# Mutations in a minibinder against a response regulator receiver domain

The starting design was a 63-residue, three-helix minibinder directed at a response regulator receiver domain protein from Bacteriovoracales. Nothing was measured in the laboratory: the structures and the outcomes were all computed.

Target sequence: MNILVVDDEKMITDALQLILKNSNNKDKITVSTNGEDAFRRMKETTYDIVVIDINMPEINGLTLVKKIRNEINYTPEILMISGNFTPENVQIASDFNIQYTLAKPFNAQKFLEKIETVKKHLSKVKRAS

Starting binder sequence: PSEEEFYKVLEELLELYRKYKGFNPESEELLREAMYLFLKNKGYSEEKIEIAKKKIEKIKKEN

Co-folded model of the target and the binder:
């Protein structure tokens, strides 16, 4: 699977990249530290899963999610990460059909479990469609 | 994996950890977990991973 990880904290993208490479050697992992770069990459390459931290300073993750759903010609599964899931952010995620969230703080096992849940859903969607 | 390769990889990981030490305790814990999993996935022995843990804990305690 092609997985894009978007977080403005380089420490987080480095850590998640290490974790994801540990789980499955068939996955291709790409990291991006800003929303503009992430959006450009999504227009150039099809991603199955996009992991987005919504608390980015310049183009926040919610703005990126909106751009993805409005402008990208395929539909990746999106895992939203935040240290601050407010009722407003939850409603926005629902409005853009984001089914997967992960609250900070999390450990490597919790992150991997969430990714595996998304992968299982992708397998069901392909079979149902 | 060779012992020479292990110490080269470990030095790179330690440099990465020093770069981020002191920024965010929760993210630092995640990074430490990721480093240990990475070494384990590359096939290094528990002895080698314990060496890495000791060096990282020493850096963590440097204030």
């Amino acid at each position: 699977m092609n997985i894009l990880v978007v977080d403005d904290e380089k420490m987080i993208t480095d850590a998640l990249q290490l974790i994801l490479k540990n789980s499955n050697n068939k996955d291709k992992i790409t990291v991006s530290t800003n929303g503009e770069d992430a959006f450009r990459r999504m227009k150039e390459t099809t991603y199955d899963i996009v992991v987005i931290d919504i608390n980015m300073p310049e183009i926040n993750g919610l703005t990126l999610v909106k751009k993805i759903r409005n402008e990208i010609n395929y539909t990746p599964e999106i895992l939203m990460i935040s240290g601050n899931f407010t009722p407003e952010n939850v409603q926005i995620a629902s409005d853009f059909n984001i089914q997967y969230t992960l609250a900070k703080p999390f450990n490597a096992q919790k992150f991997l479990e969430k990714i595996e849940t998304v992968k299982k859903h992708l397998s069901k969607v392909k079979r149902a469609s | 994996p060779s012992e020479e390769e292990f110490y080269k990889v470990l030095e790179e990981l330690l440099e990465l950890y020093r770069k981020y030490k002191g920024f965010n305790p929760e993210s630092e814990e995640l990074l430490r977990e990721a480093m240990y999993l990475f070494l384990k996935n590359k096939g290094y022995s528990e002895e080698k991973i314990e060496i890495a843990k000791k060096k990282i804990e020493k850096i963590k305690k440097e204030n």

Binder helix 2 lay across the target helix bearing M11, A15, L18 and I19, and reached the target's F106, N107 and A108. Binder helix 1 and the following loop met the target's K10, M11 and D14. Mutations always refer to the binder, and each mutant was built from and compared with the running best, initially the starting design.

## 1. E26->I + L37->A

Predicted binding was far weaker. These helix 2 residues had only grazed the target, E26 at P105 and L37 at A108, yet the mutant could not be placed reliably. Such light contacts did not explain the loss, and neither mutation was tested alone.

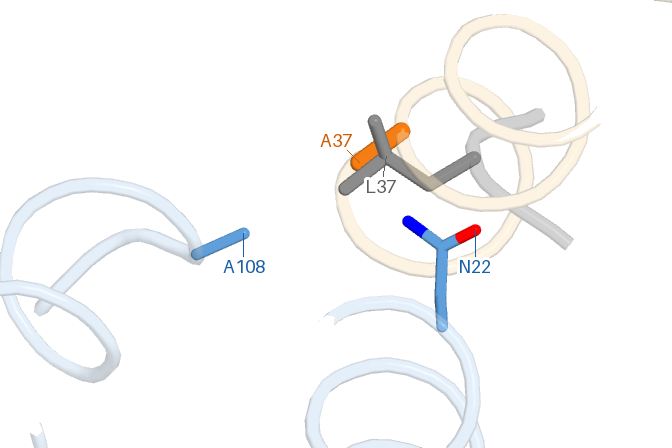
L37->A near target N22 and A108, with the old side chain gray, the new one orange and target residues blue. The close-ups each come from a single predicted structure, whose polar contacts are dashed; the description keeps to bonds found in a majority of the models.

## 2. E28->D + L30->Y

This pair was predicted to bind much worse, with no dependable binding position. On helix 2, E28 had touched target M11, and L30 had nestled among target A15, F106, N107 and A108. Aspartate's shorter reach or tyrosine's hydroxyl in a largely nonpolar site could have been responsible.

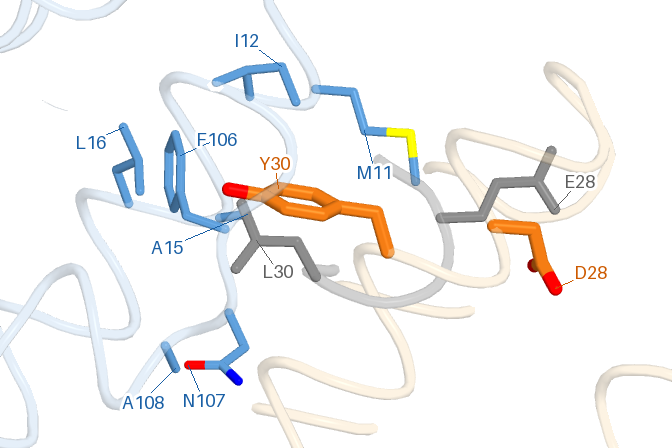
L30->Y and E28->D with target M11, A15, F106, N107 and A108.

## 3. Y20->V

The mutant was a poorer predicted binder, and its placement became uncertain. Y20, on helix 1, had rested against target K10 and M11 and hydrogen-bonded to target D14. Valine probably offered too little surface, and its side chain cannot donate that bond.

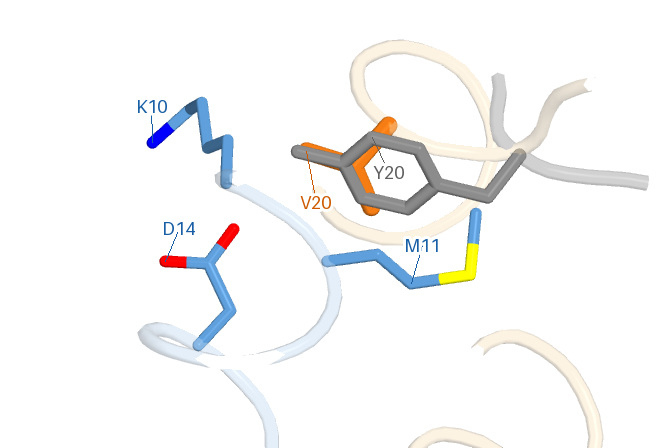
Y20->V with target K10, M11 and D14.

## 4. E26->M + N41->H

Predicted binding was essentially unchanged, and the pair was not kept. On helix 2, methionine leaned more fully on target P105 than glutamate had, while histidine preserved asparagine's contact with target N22. The extra nonpolar contact brought no net benefit.

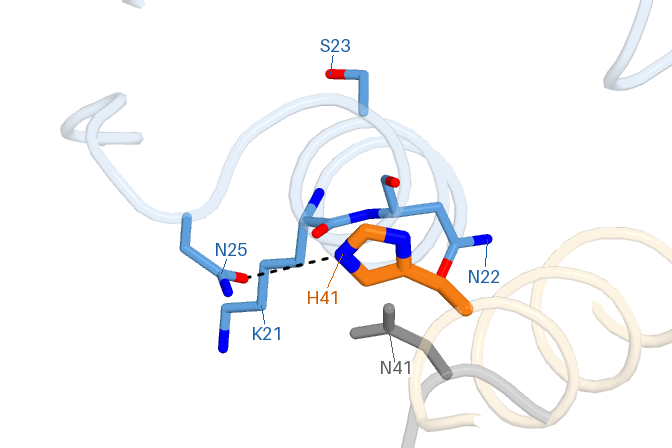
N41->H beside target K21, N22, S23 and N25.

## 5. E28->A + E33->L

This mutant ranked far worse and had no reliable pose. E28 had contacted target M11, while E33, further along helix 2, had lain against target N107 and hydrogen-bonded to the target's A108 backbone. Alanine gives up reach and leucine cannot form that bond, so either may have contributed.

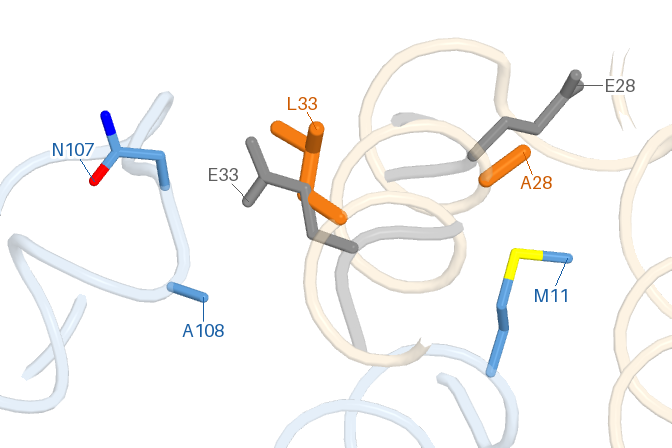
E33->L and E28->A with target M11, N107 and A108.

## 6. E29->K

Predicted binding was stronger, and this mutant became the running best. Neither glutamate nor lysine at this helix 2 position touched the target consistently, so contacts did not explain the gain. Reversing one charge in a glutamate-rich stretch may have eased repulsion within the binder.

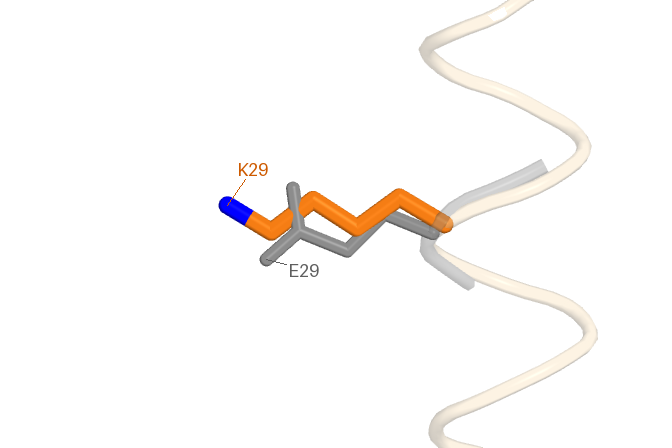
E29->K, with no target residue close enough to be drawn.

## 7. L30->F

The mutant ranked about the same, so leucine stayed. Phenylalanine retained the contacts with target A15, F106, N107 and A108 and added target L16 and I19, while binder L37 settled against target A108 and L112. However, binder A34 lost target L18, and a backbone hydrogen bond between binder N41 and target S23 disappeared. The site apparently had room for a nonpolar ring, with gains and losses balancing.

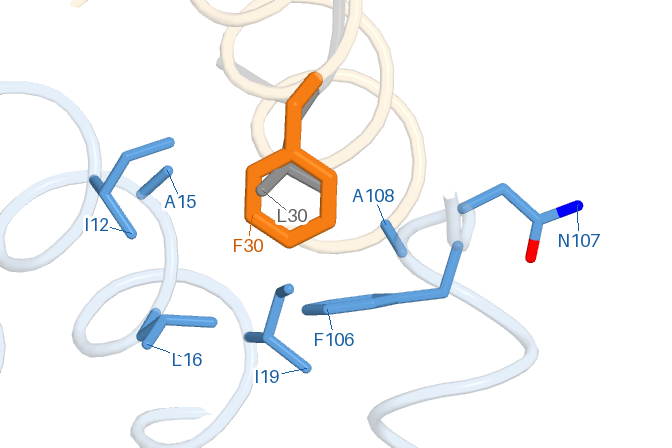
L30->F among target A15, L16, I19, F106, N107 and A108.

## 8. L16->H

Predicted binding became much weaker, and no trustworthy pose emerged. Binder L16, on helix 1, had only brushed target D14 and L18 in the running best. The more polar histidine may have disturbed the binder's own helix packing, although the target contacts could not establish this.

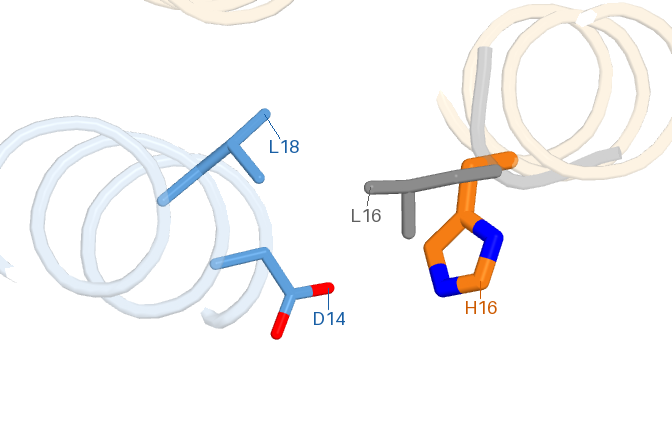
L16->H near target D14 and L18.

## 9. F23->V + K61->N

This mutant was a better predicted binder and replaced the running best. Valine kept the binder loop against target M11, suggesting that a ring was unnecessary there. Position 61, on helix 3, had no lasting target contact before or after, and the backbone hydrogen bond between binder N41 and target S23 was lost. These changes left the improvement unexplained.

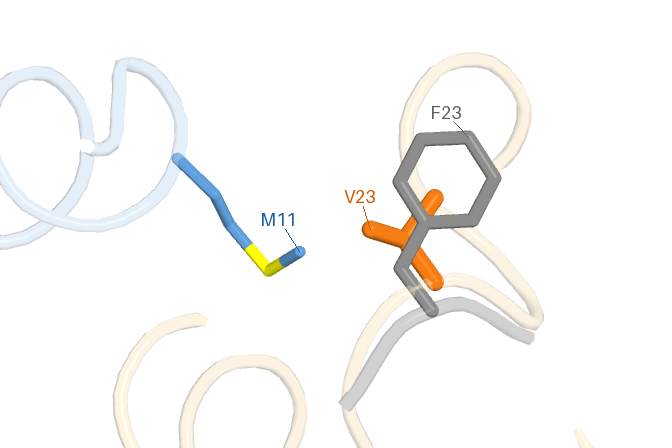
F23->V beside target M11.

## 10. L31->T

The mutant was predicted to bind far worse and lacked a well-defined position on the target. L31, on helix 2, had covered target M11 and A15. Threonine is shorter, polar and less suited to helices, and probably left this hydrophobic patch poorly filled.

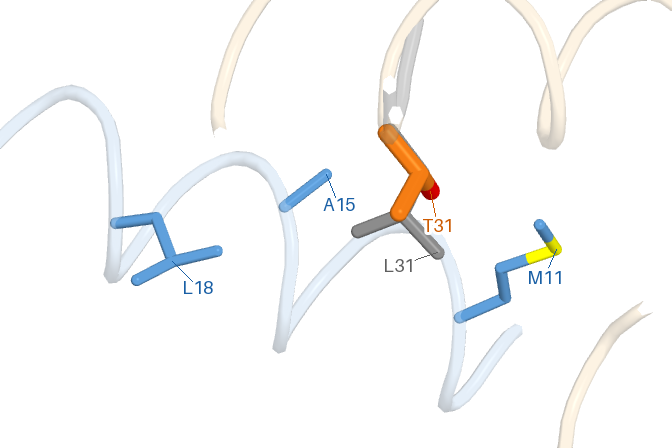
L31->T with target M11, A15 and L18.

## 11. V23->Q + F38->Y

The pair ranked better, and both mutations were carried forward. Glutamine in the loop only skimmed target M11, while tyrosine on helix 2 kept phenylalanine's contacts with target L18 and K21. More polar groups may have suited these interface edges, but neither mutation could be credited alone.

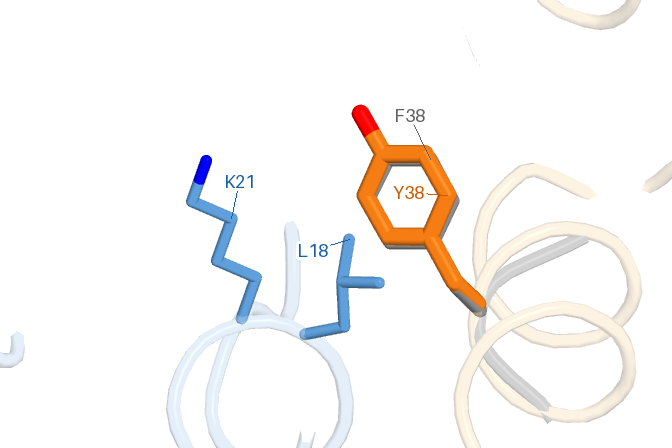
F38->Y against target L18 and K21.

## 12. L31->A + A34->P

Predicted binding was far weaker, with no credible placement. L31 had contacted target M11 and A15, and A34 had sat against target A15, L18 and I19. Alanine removes most of leucine's hydrophobic surface and proline tends to break helices, so either could have undermined helix 2's fit.

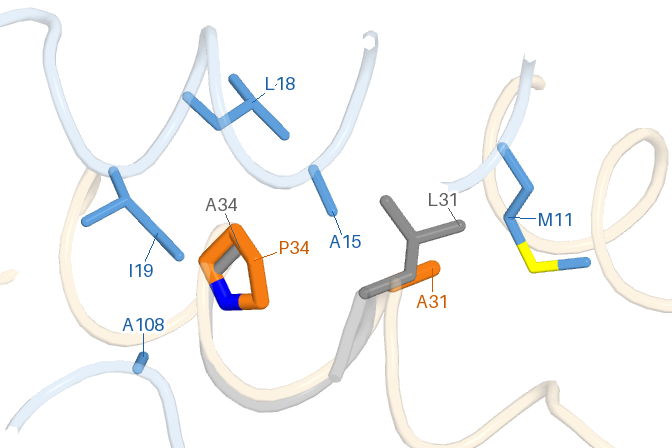
A34->P and L31->A laid onto the earlier design's pose, with target M11, A15, L18, I19 and A108.

## 13. V9->E + E33->Q + I51->E + K54->R

This combination was predicted to bind better and became the running best. Q33 preserved glutamate's contact with target N107 and its hydrogen bond to the target's A108 backbone, while binder L37 gained contacts with target A108 and L112. Position 9 on helix 1 and positions 51 and 54 on helix 3 formed no persistent target contacts. The closer fit of L37 may have helped, but no single mutation was isolated.

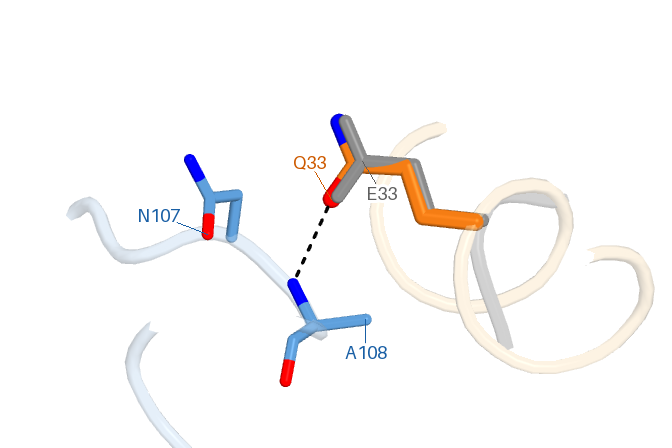
E33->Q with target N107 and A108.

## 14. E26->R + L31->F + A34->V + N41->D

The result was a much poorer predicted binder that could not be positioned with confidence. L31 and A34 had lain against target M11, A15 and I19, whereas E26 and N41 had touched the target only lightly. Larger side chains may have crowded the middle of helix 2's binding face, though the two charge changes could also have mattered.

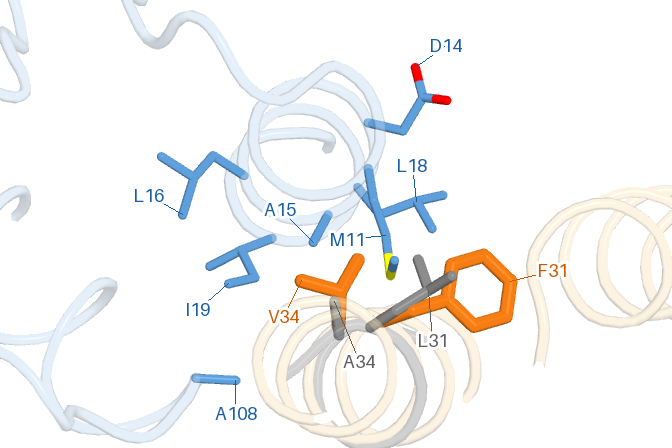
A34->V and L31->F laid onto the earlier design's pose, with target M11, A15, L18 and I19.

## 15. Y20->D

This mutant ranked far worse. Aspartate still touched target M11 and D14 and formed a salt bridge with target K10, but it replaced tyrosine's hydrogen bond to D14 with a nearby like charge. Binder N24, E26 and L30 gained contacts elsewhere, while binder L30 and L37 lost target A108 and binder Q33 lost its packing against target N107. Together with the valine result, this suggested that tyrosine's ring and hydroxyl both suited the site.

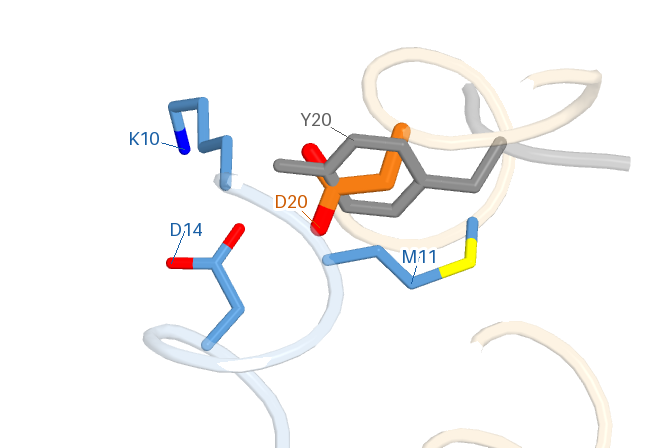
Y20->D with target K10, M11 and D14.

## 16. L30->K + Q33->H + L37->F + Y38->F

Predicted binding was much weaker, and the pose was unresolved. L30, Q33 and L37 had all engaged the region around target A108, and Y38 had met target L18 and K21. Putting a charge into L30's largely nonpolar site was a plausible cause, but the four helix 2 mutations were not separated.

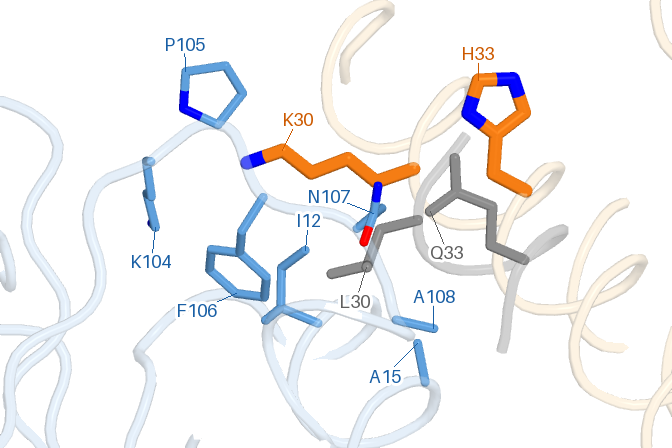
L30->K and Q33->H with target A15, F106, N107 and A108.

## The final design and what the target favored

Mutant 13 was the overall best, ranking far better than the start with a confidently predicted interface. It carried V9->E + F23->Q + E29->K + E33->Q + F38->Y + I51->E + K54->R + K61->N.

Final binder sequence: PSEEEFYKELEELLELYRKYKGQNPESEKLLRQAMYLYLKNKGYSEEKIEEAKRKIEKIKNEN

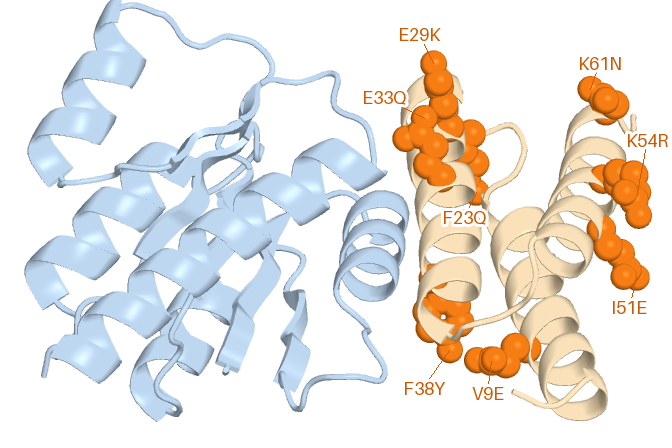
The final complex, with the target pale blue, the binder pale orange and side chains that differ from the start as orange spheres.

The predictions favored a largely nonpolar face on binder helix 2: leucine at 31 over target M11 and A15, leucine or phenylalanine at 30 beside target F106, a small alanine at 34 against target A15 and I19, and leucine at 37 against target A108 and L112. Around this face, they favored tyrosine at 20 bonding to target D14, glutamine or glutamate at 33 bonding to the target's A108 backbone, and an aromatic ring at 38 against target L18 and K21. Binder S27 and E28 also met target M11, although their individual roles were untested.

Single mutations argued against valine or aspartate at binder position 20, threonine at 31 and histidine at 16. Combined mutations suggested, less firmly, avoiding polar groups at 30, shorter side chains at 28, and proline or added bulk at 34. Predicted binding improved when the central contacts were preserved and the edges and outer surface were varied.